Side-chain replacements in a minibinder against an AsnC/Lrp ligand binding domain

The target was the transcription regulator AsnC/Lrp ligand binding domain-containing protein from unclassified Candidatus Altiarchaeales.

Target sequence: MSEQLDEIDRELINQLQNNPEIDIEELRDIINHNLNRRLSISTIYHRKNKLLDNKILRSEYAPDYLKINKATLCFIALKFEGHEENIFQQLREMNNVMEVHAVGGQYDAFLKVRGRDIHEIADLVFQIRTDYPIVKTTEIFFVLKTEKETLSIGI

Starting binder: SAEAIRKIFAKIKKRFPGVQLLTQKEADEILKSEASKGKIFFRLGIEIDGEPSVVQVPFEDLKNMSKEQRKEFIDLLGQLLEEMKQ

Co-folded model of the target and the binder:
């Protein structure tokens, strides 16, 4: 069982999600202020590295999707009939597919997908339907406006 | 507007008569129906007057379209999406 996150870990996780490129001195100062502590830079550095080494935090670049011509966002619900051993593996390998979720309810899988425009999305769906006959139904939910999209979560 | 969306769908229906406009409830019932278990559908979720709806077509209809017809169909769906954004 992993060690529990303490107050320093929680503050680090929150601050690093807010500003991943924060200077270590500023990070220390914020944490010391918020927790009423007097932690050294060495302590902050060690605790940050422990979070990273234990894979509690990870870093990824997220592009500006408009600038890379992938601004069209949709969610695709899939309904299967039967079982295809490799369907989820195949979905995970598709470049336009950013998330693949097995879900409960009327559909069996839920995908987050980005593309250039509706044609690229339609081509992907047609390819899925053609290559995997067990996909009984696809329903495409185009995002008309994103009000919030983040990997961050406060603790 | 809802009127503009209905006009675009009427054009879709005239050009592609196999296309259906369903309430979300009707679409859900088709998914559950034993008669539809062997049928394969392409669906696009939309909203009309604040109500969720589904544009649906049998996948066989899409497969039987020429490349040009399918492009035209998708272009018309794109017009629906642009109208929904306004």
């Amino acid at each position: 069982m992993s060690e529990q996150l303490d107050e320093i870990d929680r503050e680090l996780i929150n601050q690093l999600q807010n500003n991943p490129e924060i200077d270590i001195e500023e990070l220390r100062d914020i944490i010391n202020h918020n927790l009423n502590r007097r932690l050294s830079i060495s302590t902050i550095y060690h605790r940050k590295n422990k979070l990273l080494d234990n894979k509690i935090l990870r870093s990824e670049y997220a592009p500006d999707y408009l600038k890379i011509n992938k601004a069209t966002l949709c969610f695709i619900a899939l309904k299967f009939e039967g079982h295809e051993e490799n369907i989820f593996q195949q979905l995970r390998e598709m470049n336009n597919v950013m998330e693949v979720h097995a879900v409960g309810g009327q559909y069996d899988a839920f995908l987050k997908v980005r593309g250039r425009d509706i044609h690229e999305i339609a081509d992907l769906v047609f390819q899925i339907r053609t290559d995997y006959p067990i996909v009984k139904t696809t329903e495409i939910f185009f995002v008309l406006k994103t009000e919030k999209e983040t990997l961050s979560i406060g603790i | 507007s809802a009127e503009a969306i209905r006009k675009i769908f009427a054009k879709i229906k005239k050009r592609f008569p196999g296309v259906q406009l369903l309430t979300q409830k009707e679409a859900d019932e088709i998914l559950k129906s034993e008669a539809s278990k062997g049928k394969i559908f392409f669906r696009l979720g939309i909203e009309i007057d604040g109500e969720p709806s589904v544009v649906q077509v049998p996948f066989e209809d899409l497969k039987n379209m020429s490349k040009e017809q399918r492009k035209e169909f998708i272009d018309l769906l794109g017009q629906l999406l642009e109208e929904m954004k306004q």

All structures were modelled, and every binding outcome is a prediction from the computed interface, not a measurement.

(1) With S36G in helix 3 and L80M in helix 5, predicted affinity rose. The binder's Gly36 gained a backbone hydrogen bond to the target's Thr137, while position 80 still had no lasting contact. Binder Lys37 formed a salt bridge with target Glu81 and Gly38 paired with Lys136, although binder Leu31 left Tyr107 and Thr137. Glycine's flexibility may have allowed this rearrangement, but neither replacement was tested alone. This variant became the template.

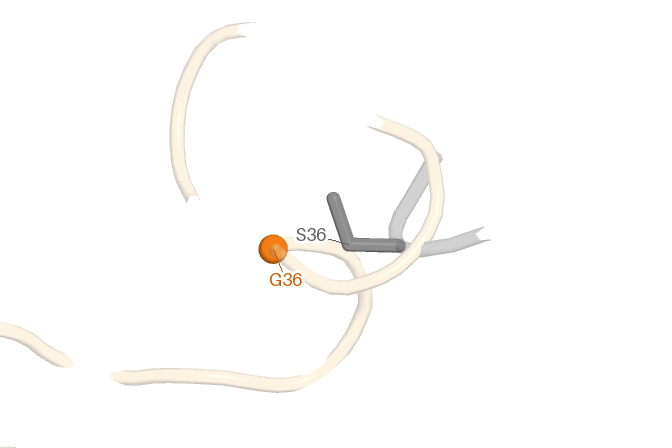
S36G, with no target residue near enough to draw; close-ups show old side chains in gray, new ones in orange and target residues in blue. Dashes in these pictures mark polar contacts in a single prediction; the text follows the consensus of the predictions, so the two can differ.

(2) L31V in helix 2 and K71T in helix 5 lowered predicted affinity sharply, and the template was kept. In the template, Leu31 bonded through its backbone to the target's Gln106, and Lys71 grazed His119. The variant could not be placed reliably. Both new residues are β-branched and may have unsettled their helices.

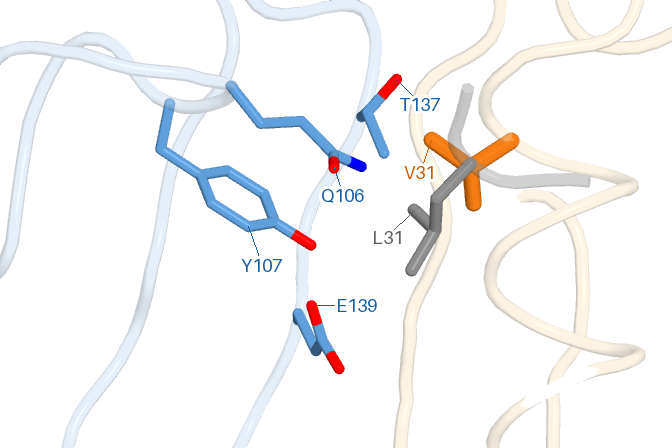
L31V beside target Gln106, Tyr107, Thr137 and Glu139.

(3) The predicted effect of K37Y, I40L and F41L, spanning helix 3 to strand 2, was strongly negative. Tyr37 lay against the target's Lys79 and Glu81 but could not keep lysine's salt bridge. As the binder shifted, loop residue 40 traded target Val125, Arg129 and Thr138 for Lys136, and residue 41 moved its backbone pairing from Thr138 and Ile140 to Lys136 and Thr138.

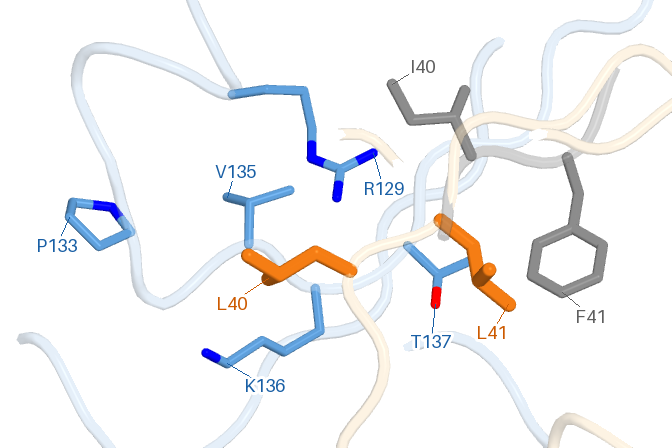
F41L and I40L near target Arg129, Lys136 and Thr137.

(4) Predicted affinity fell steeply with K39N, F59L and K71R. Loop residue 39 lost its backbone bonds to the target's Arg129 and Thr138 as the pose changed. In helix 4, Leu59 kept target Arg129 but lost Phe126, suggesting that an aromatic ring suited this site better. Arg71, like lysine, only brushed target His119.

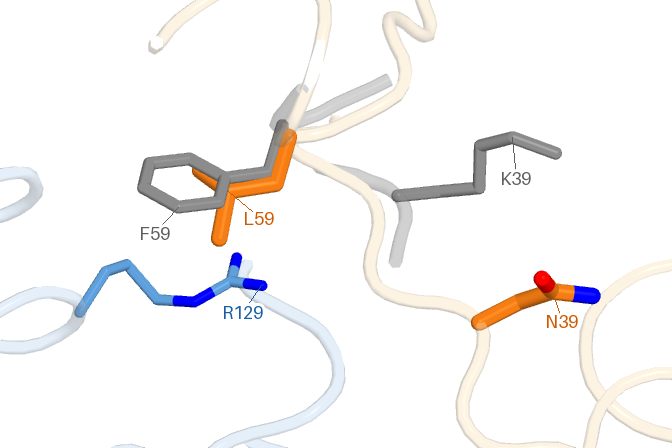
K39N and F59L near target Arg129.

(5) Combining the reversion G36S with D75L and L81Y in helix 5 had a large negative predicted effect. No dependable pose emerged. The template's Gly36 and Asp75 had hydrogen-bonded to the target's Thr137 and His119, respectively, and Leu81 had rested on Phe142. A leucine side chain cannot supply aspartate's hydrogen bond, and tyrosine may have crowded a nonpolar contact.

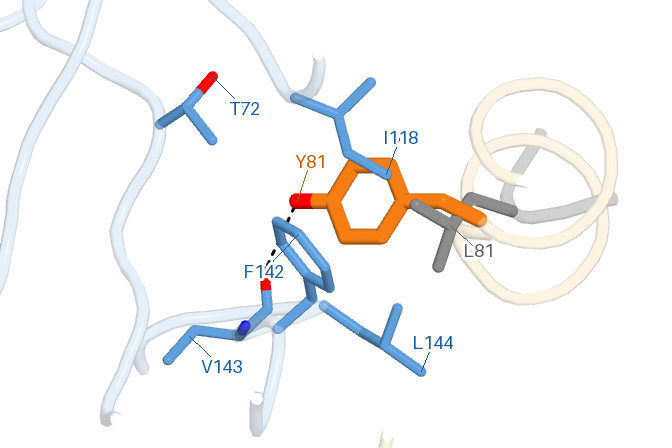
L81Y among target Ile118, Phe142, Val143 and Leu144.

(6) I40V, R43L and F59T brought a large fall in predicted affinity. In strand 2, Leu43 retained backbone pairing with the target's Ile140 but lost arginine's salt bridge to Glu139, leaving a nonpolar group against an acid. The shorter Val40 reached only target Thr138. Thr59 hydrogen-bonded to target Arg129 but no longer touched Phe126.

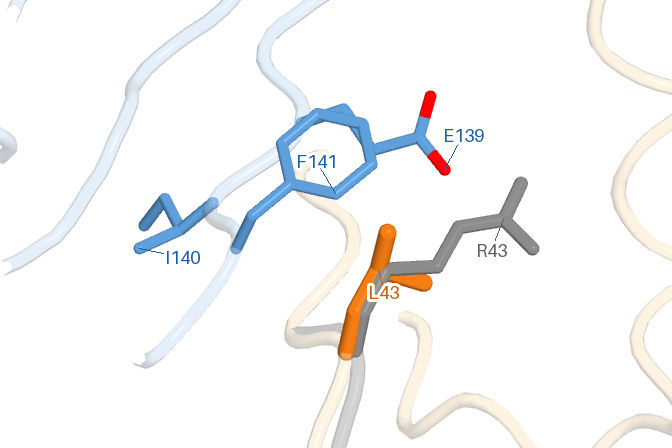
R43L beside target Glu139, Ile140 and Phe141.

(7) For L31F, F42L and D75E, the predicted effect was strongly negative. Phe31 spread over the target's Gln106, Tyr107 and Thr137, and Glu75 preserved the bond to His119. However, Leu42 in strand 2 kept target Ile140 while losing Phe142, and binder Lys37 and Lys39 lost polar contacts. Removing the ring at 42 plausibly weakened the hydrophobic packing.

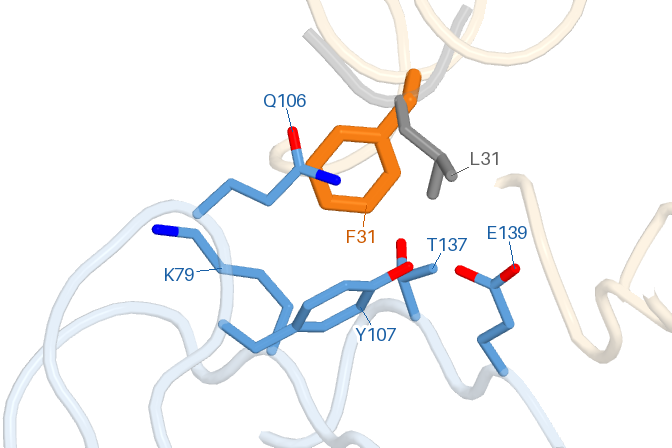
L31F near target Gln106, Tyr107 and Thr137.

(8) Predicted affinity dropped far below the template's with F59L, K71R and I74L. Leu59 again lost the target's Phe126, and Arg71 remained peripheral. In helix 5, Leu74 held target His119 and Ala122 but not Ile118, and the pose shifted. Thinner packing against this target helix was a possible cause.

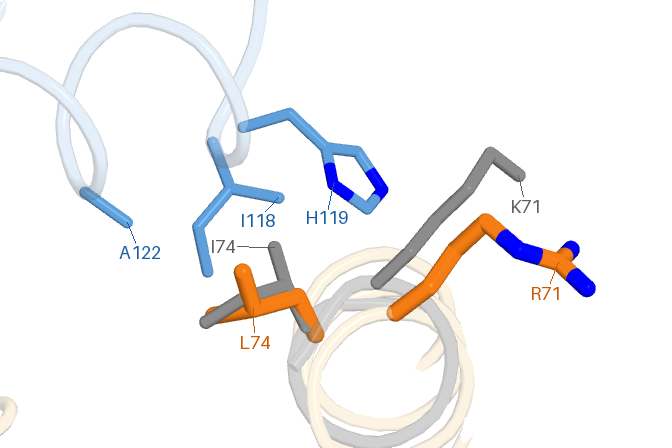
I74L and K71R facing target Ile118, His119 and Ala122.

(9) L31D, K39R and F41M together reduced predicted affinity greatly. The complex was too uncertain for new contacts to be assigned. All three original residues had made backbone bonds to the target: Leu31 to Gln106, Lys39 to Arg129 and Thr138, and Phe41 to Thr138 and Ile140. Such bonds need no particular side chain, so they did not explain the fall.

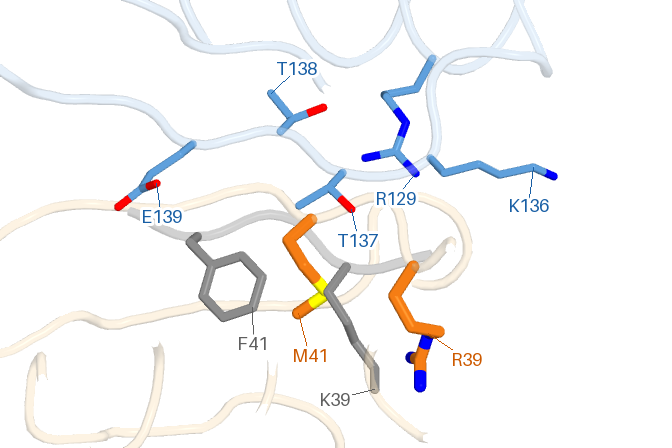
F41M and K39R near target Arg129 and Lys136 through Glu139.

(10) A large negative predicted effect followed F41W, L62F and I74T. The model found no convincing binding mode. Previously, Phe41 had lain over the target's Thr137 and Glu139, Leu62 of helix 4 against Phe126, and Ile74 against Ile118, His119 and Ala122. The larger rings may have caused crowding, while threonine offered less hydrophobic surface.

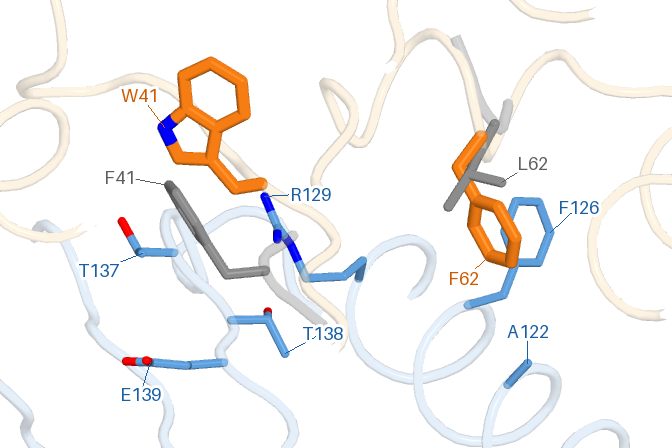
F41W and L62F near target Phe126, Arg129, Thr137 and Glu139.

(11) With V19A, L44M and V57Q, predicted affinity fell markedly. Met44 in strand 2 packed against the target's Phe142, as leucine had, although the binder's polar contacts from Lys37 through Lys39 were disrupted. Positions 19, in a loop, and 57, in strand 3, made no stable target contact before or after. Losing these valines may have disturbed the binder's own fold.

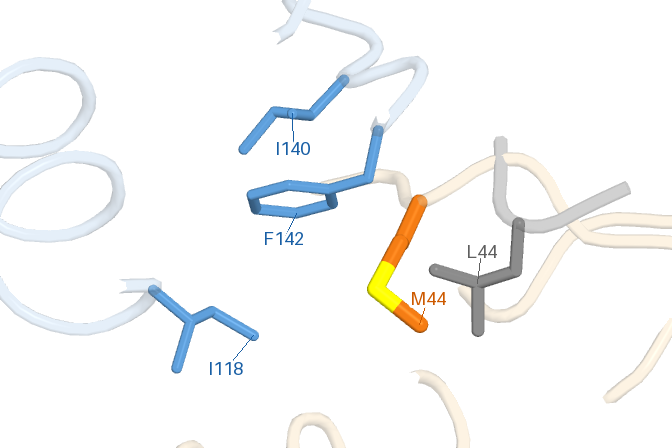
L44M beside target Ile118, Ile140 and Phe142.

(12) L31I, R43H and L44F had a strongly negative predicted effect. The variant's placement was unresolved. Leu31 had bonded to the target's Gln106, Arg43 had formed a salt bridge with Glu139, and Leu44 had contacted Phe142. Histidine, shorter and mostly uncharged, was probably a poor partner for the glutamate, though its share of the loss was unknown.

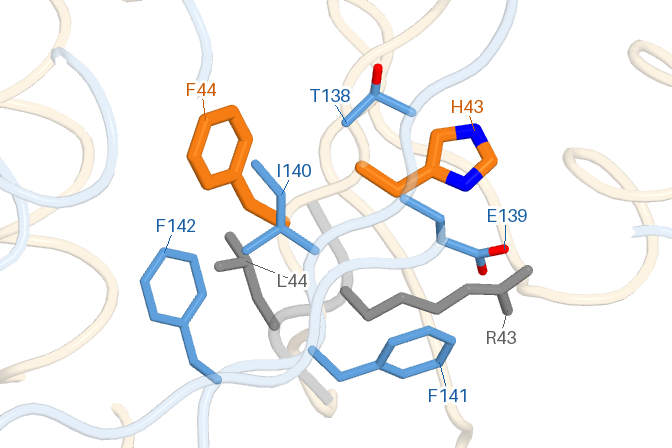
R43H and L44F along target Thr138 through Phe142.

(13) Predicted affinity declined steeply on introducing F41Y, K71N and D75K. No trustworthy complex was obtained. Tyr41 added a hydroxyl to the ring that had covered the target's Thr137 and Glu139, and Asn71 altered a marginal contact with His119. Lys75 reversed the charge of that histidine's hydrogen-bond partner, which may have been unfavorable.

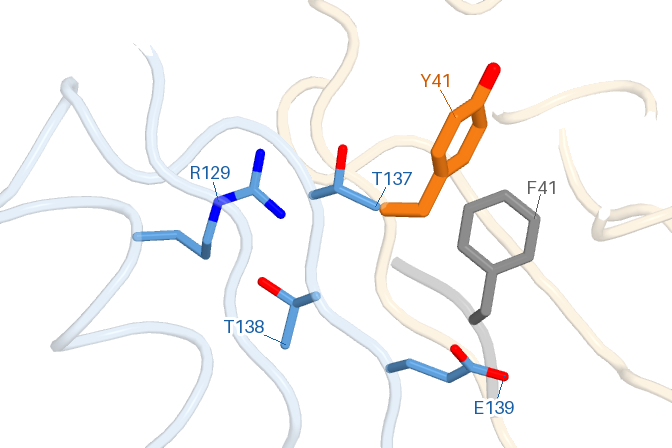
F41Y near target Arg129, Thr137, Thr138 and Glu139.

(14) The predicted effect of G36R, K37M and R70K was negative, though less severe. Arg36 lost glycine's backbone bond to the target's Thr137, and neutral Met37 lost the salt bridge to Glu81. Lys70 in helix 5 kept arginine's contact with target Phe126. The pose moved, perhaps because helix 3 had been released. The template remained variant 1.

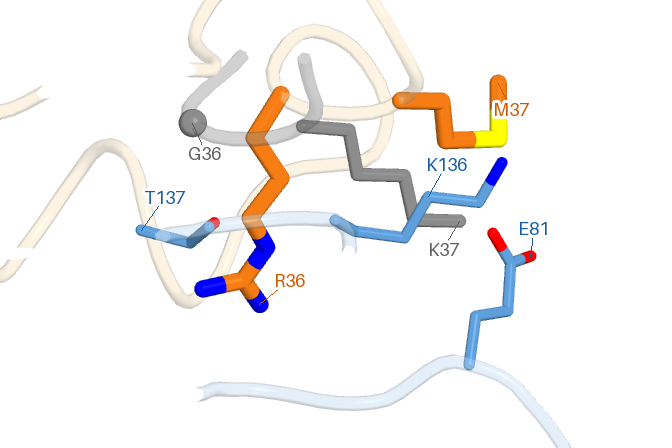
K37M and G36R near target Glu81, Lys136 and Thr137.

(15) I40S, R43Q and L44M raised predicted affinity. Ser40 replaced isoleucine's packing with hydrogen bonds to the target's Arg129 and the backbone of Lys136. Gln43 exchanged the salt bridge with target Glu139 for a hydrogen bond and paired with both Thr138 and Ile140, while Met44 stayed on Phe142. Binder Lys37 lost its salt bridge to target Glu81, which was therefore dispensable here. The new polar bonds probably compensated, and all three replacements entered the template.

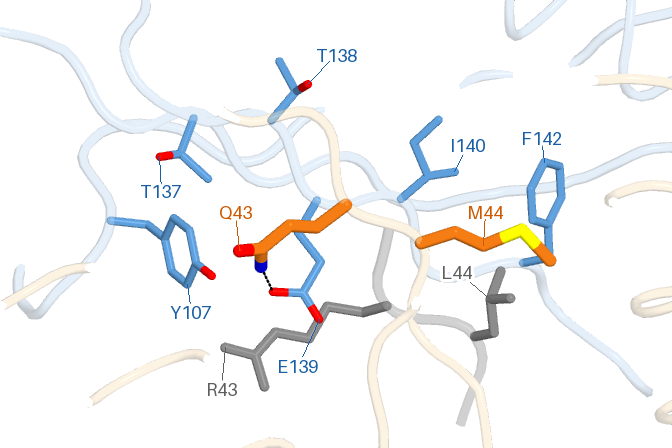
R43Q and L44M near target Thr137, Glu139, Ile140 and Phe142.

(16) With Q24R, G45A and E47L, the predicted effect was positive. In helix 2, Arg24 formed a salt bridge with the target's Glu139, which glutamine had only skimmed. In strand 2, Ala45 retained backbone pairing with target Ile140 and added a methyl group against Phe141. Position 47 had no persistent target contact either way. Both additions may have helped, and this variant became the template.

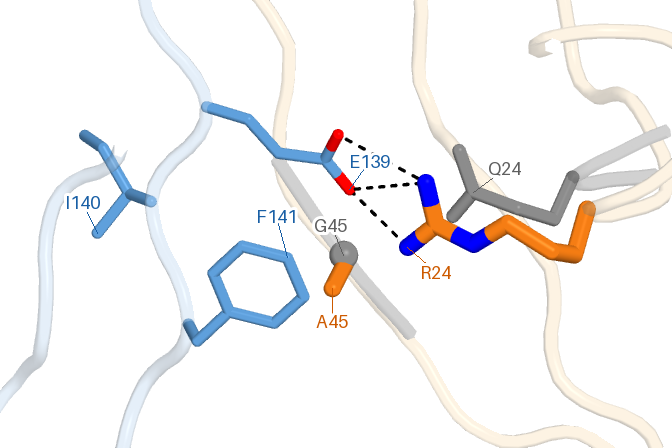
G45A and Q24R beside target Glu139, Ile140 and Phe141.

(17) A35L, F41M and N64K left predicted affinity essentially unchanged. Leu35 in helix 3 gained contact with the target's Lys136, but binder Asp28 lost its hydrogen bond to Gln106. Met41 kept phenylalanine's backbone bonds to target Arg129, Lys136 and Thr138, suggesting that the ring was unnecessary in this pose. Position 64 in helix 4 stayed outside the interface. The template was retained.

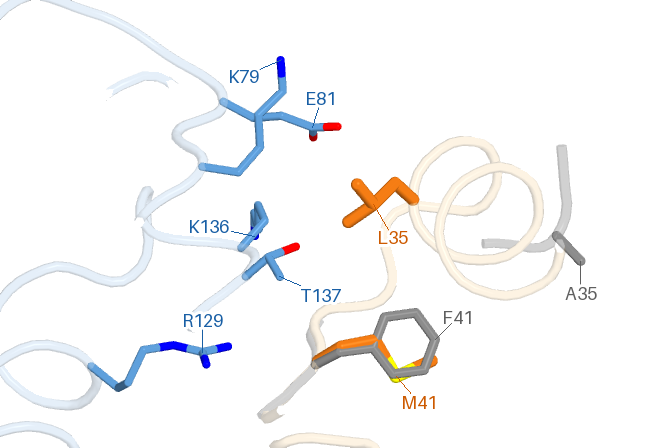
F41M and A35L near target Arg129, Lys136 and Thr137.

(18) Predicted affinity fell sharply with Q43P, L62V and L81V. Pro43, which has no backbone NH, lost pairing with the target's Thr138, as well as glutamine's hydrogen bond to Glu139. Binder Ser40 and Phe41 also lost bonds to that target strand. Val62 and Val81 contacted target Phe126 and Phe142, respectively, so interrupted strand pairing was the likeliest cause.

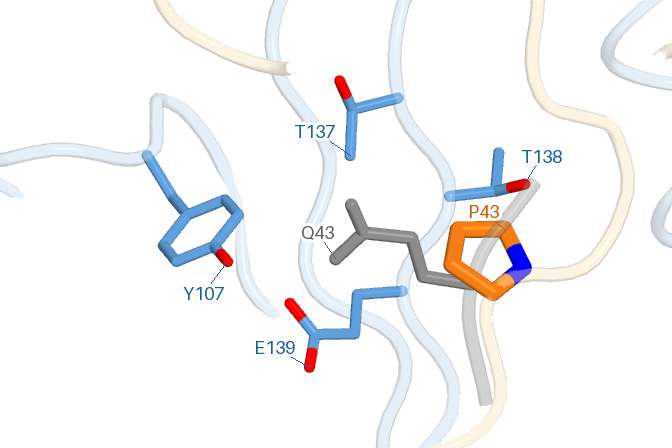
Q43P near target Tyr107, Thr137, Thr138 and Glu139.

Variant 16 was the best overall, with a confidently modelled interface and much higher predicted affinity than the starting binder. It carried Q24R, S36G, I40S, R43Q, L44M, G45A, E47L and L80M.

Final binder: SAEAIRKIFAKIKKRFPGVQLLTRKEADEILKSEAGKGKSFFQMAILIDGEPSVVQVPFEDLKNMSKEQRKEFIDLLGQMLEEMKQ

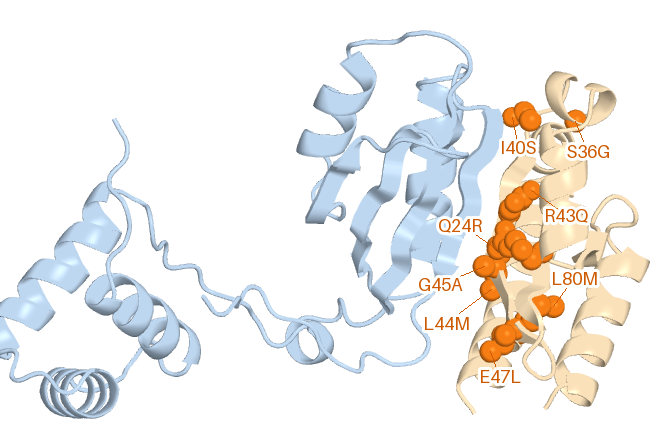
The final complex, with the target pale blue, the binder pale orange and side chains differing from the start as orange spheres.

The predictions favored a binder strand, residues 41 to 45, paired with the target's Lys136, Thr138 and Ile140. Polar partners suited the target's charged groups: binder Ser40 for Arg129, and Gln43 and Arg24 for Glu139. Binder Asp28 and Asp75 added hydrogen bonds to target Gln106 and His119.

Elsewhere, the predictions favored hydrophobic packing. The binder's Phe42 covered the target's Val125, Phe126 and Ile140, its Met44 and Leu81 met Phe142, and its small Ala45 fitted against Phe141. On the target's helix, binder Phe59 lay against Arg129, Arg70 against Phe126, and Ile74 against Ile118, His119 and Ala122. Binder Met84 and Lys85 covered target Leu144.

The predictions disfavored variants with proline, leucine or histidine at binder position 43, smaller residues at 42 or 59, or replacements of Leu31, Ile74 or the noncontacting valines 19 and 57. Because replacements were always combined, these preferences for individual positions remained inferences.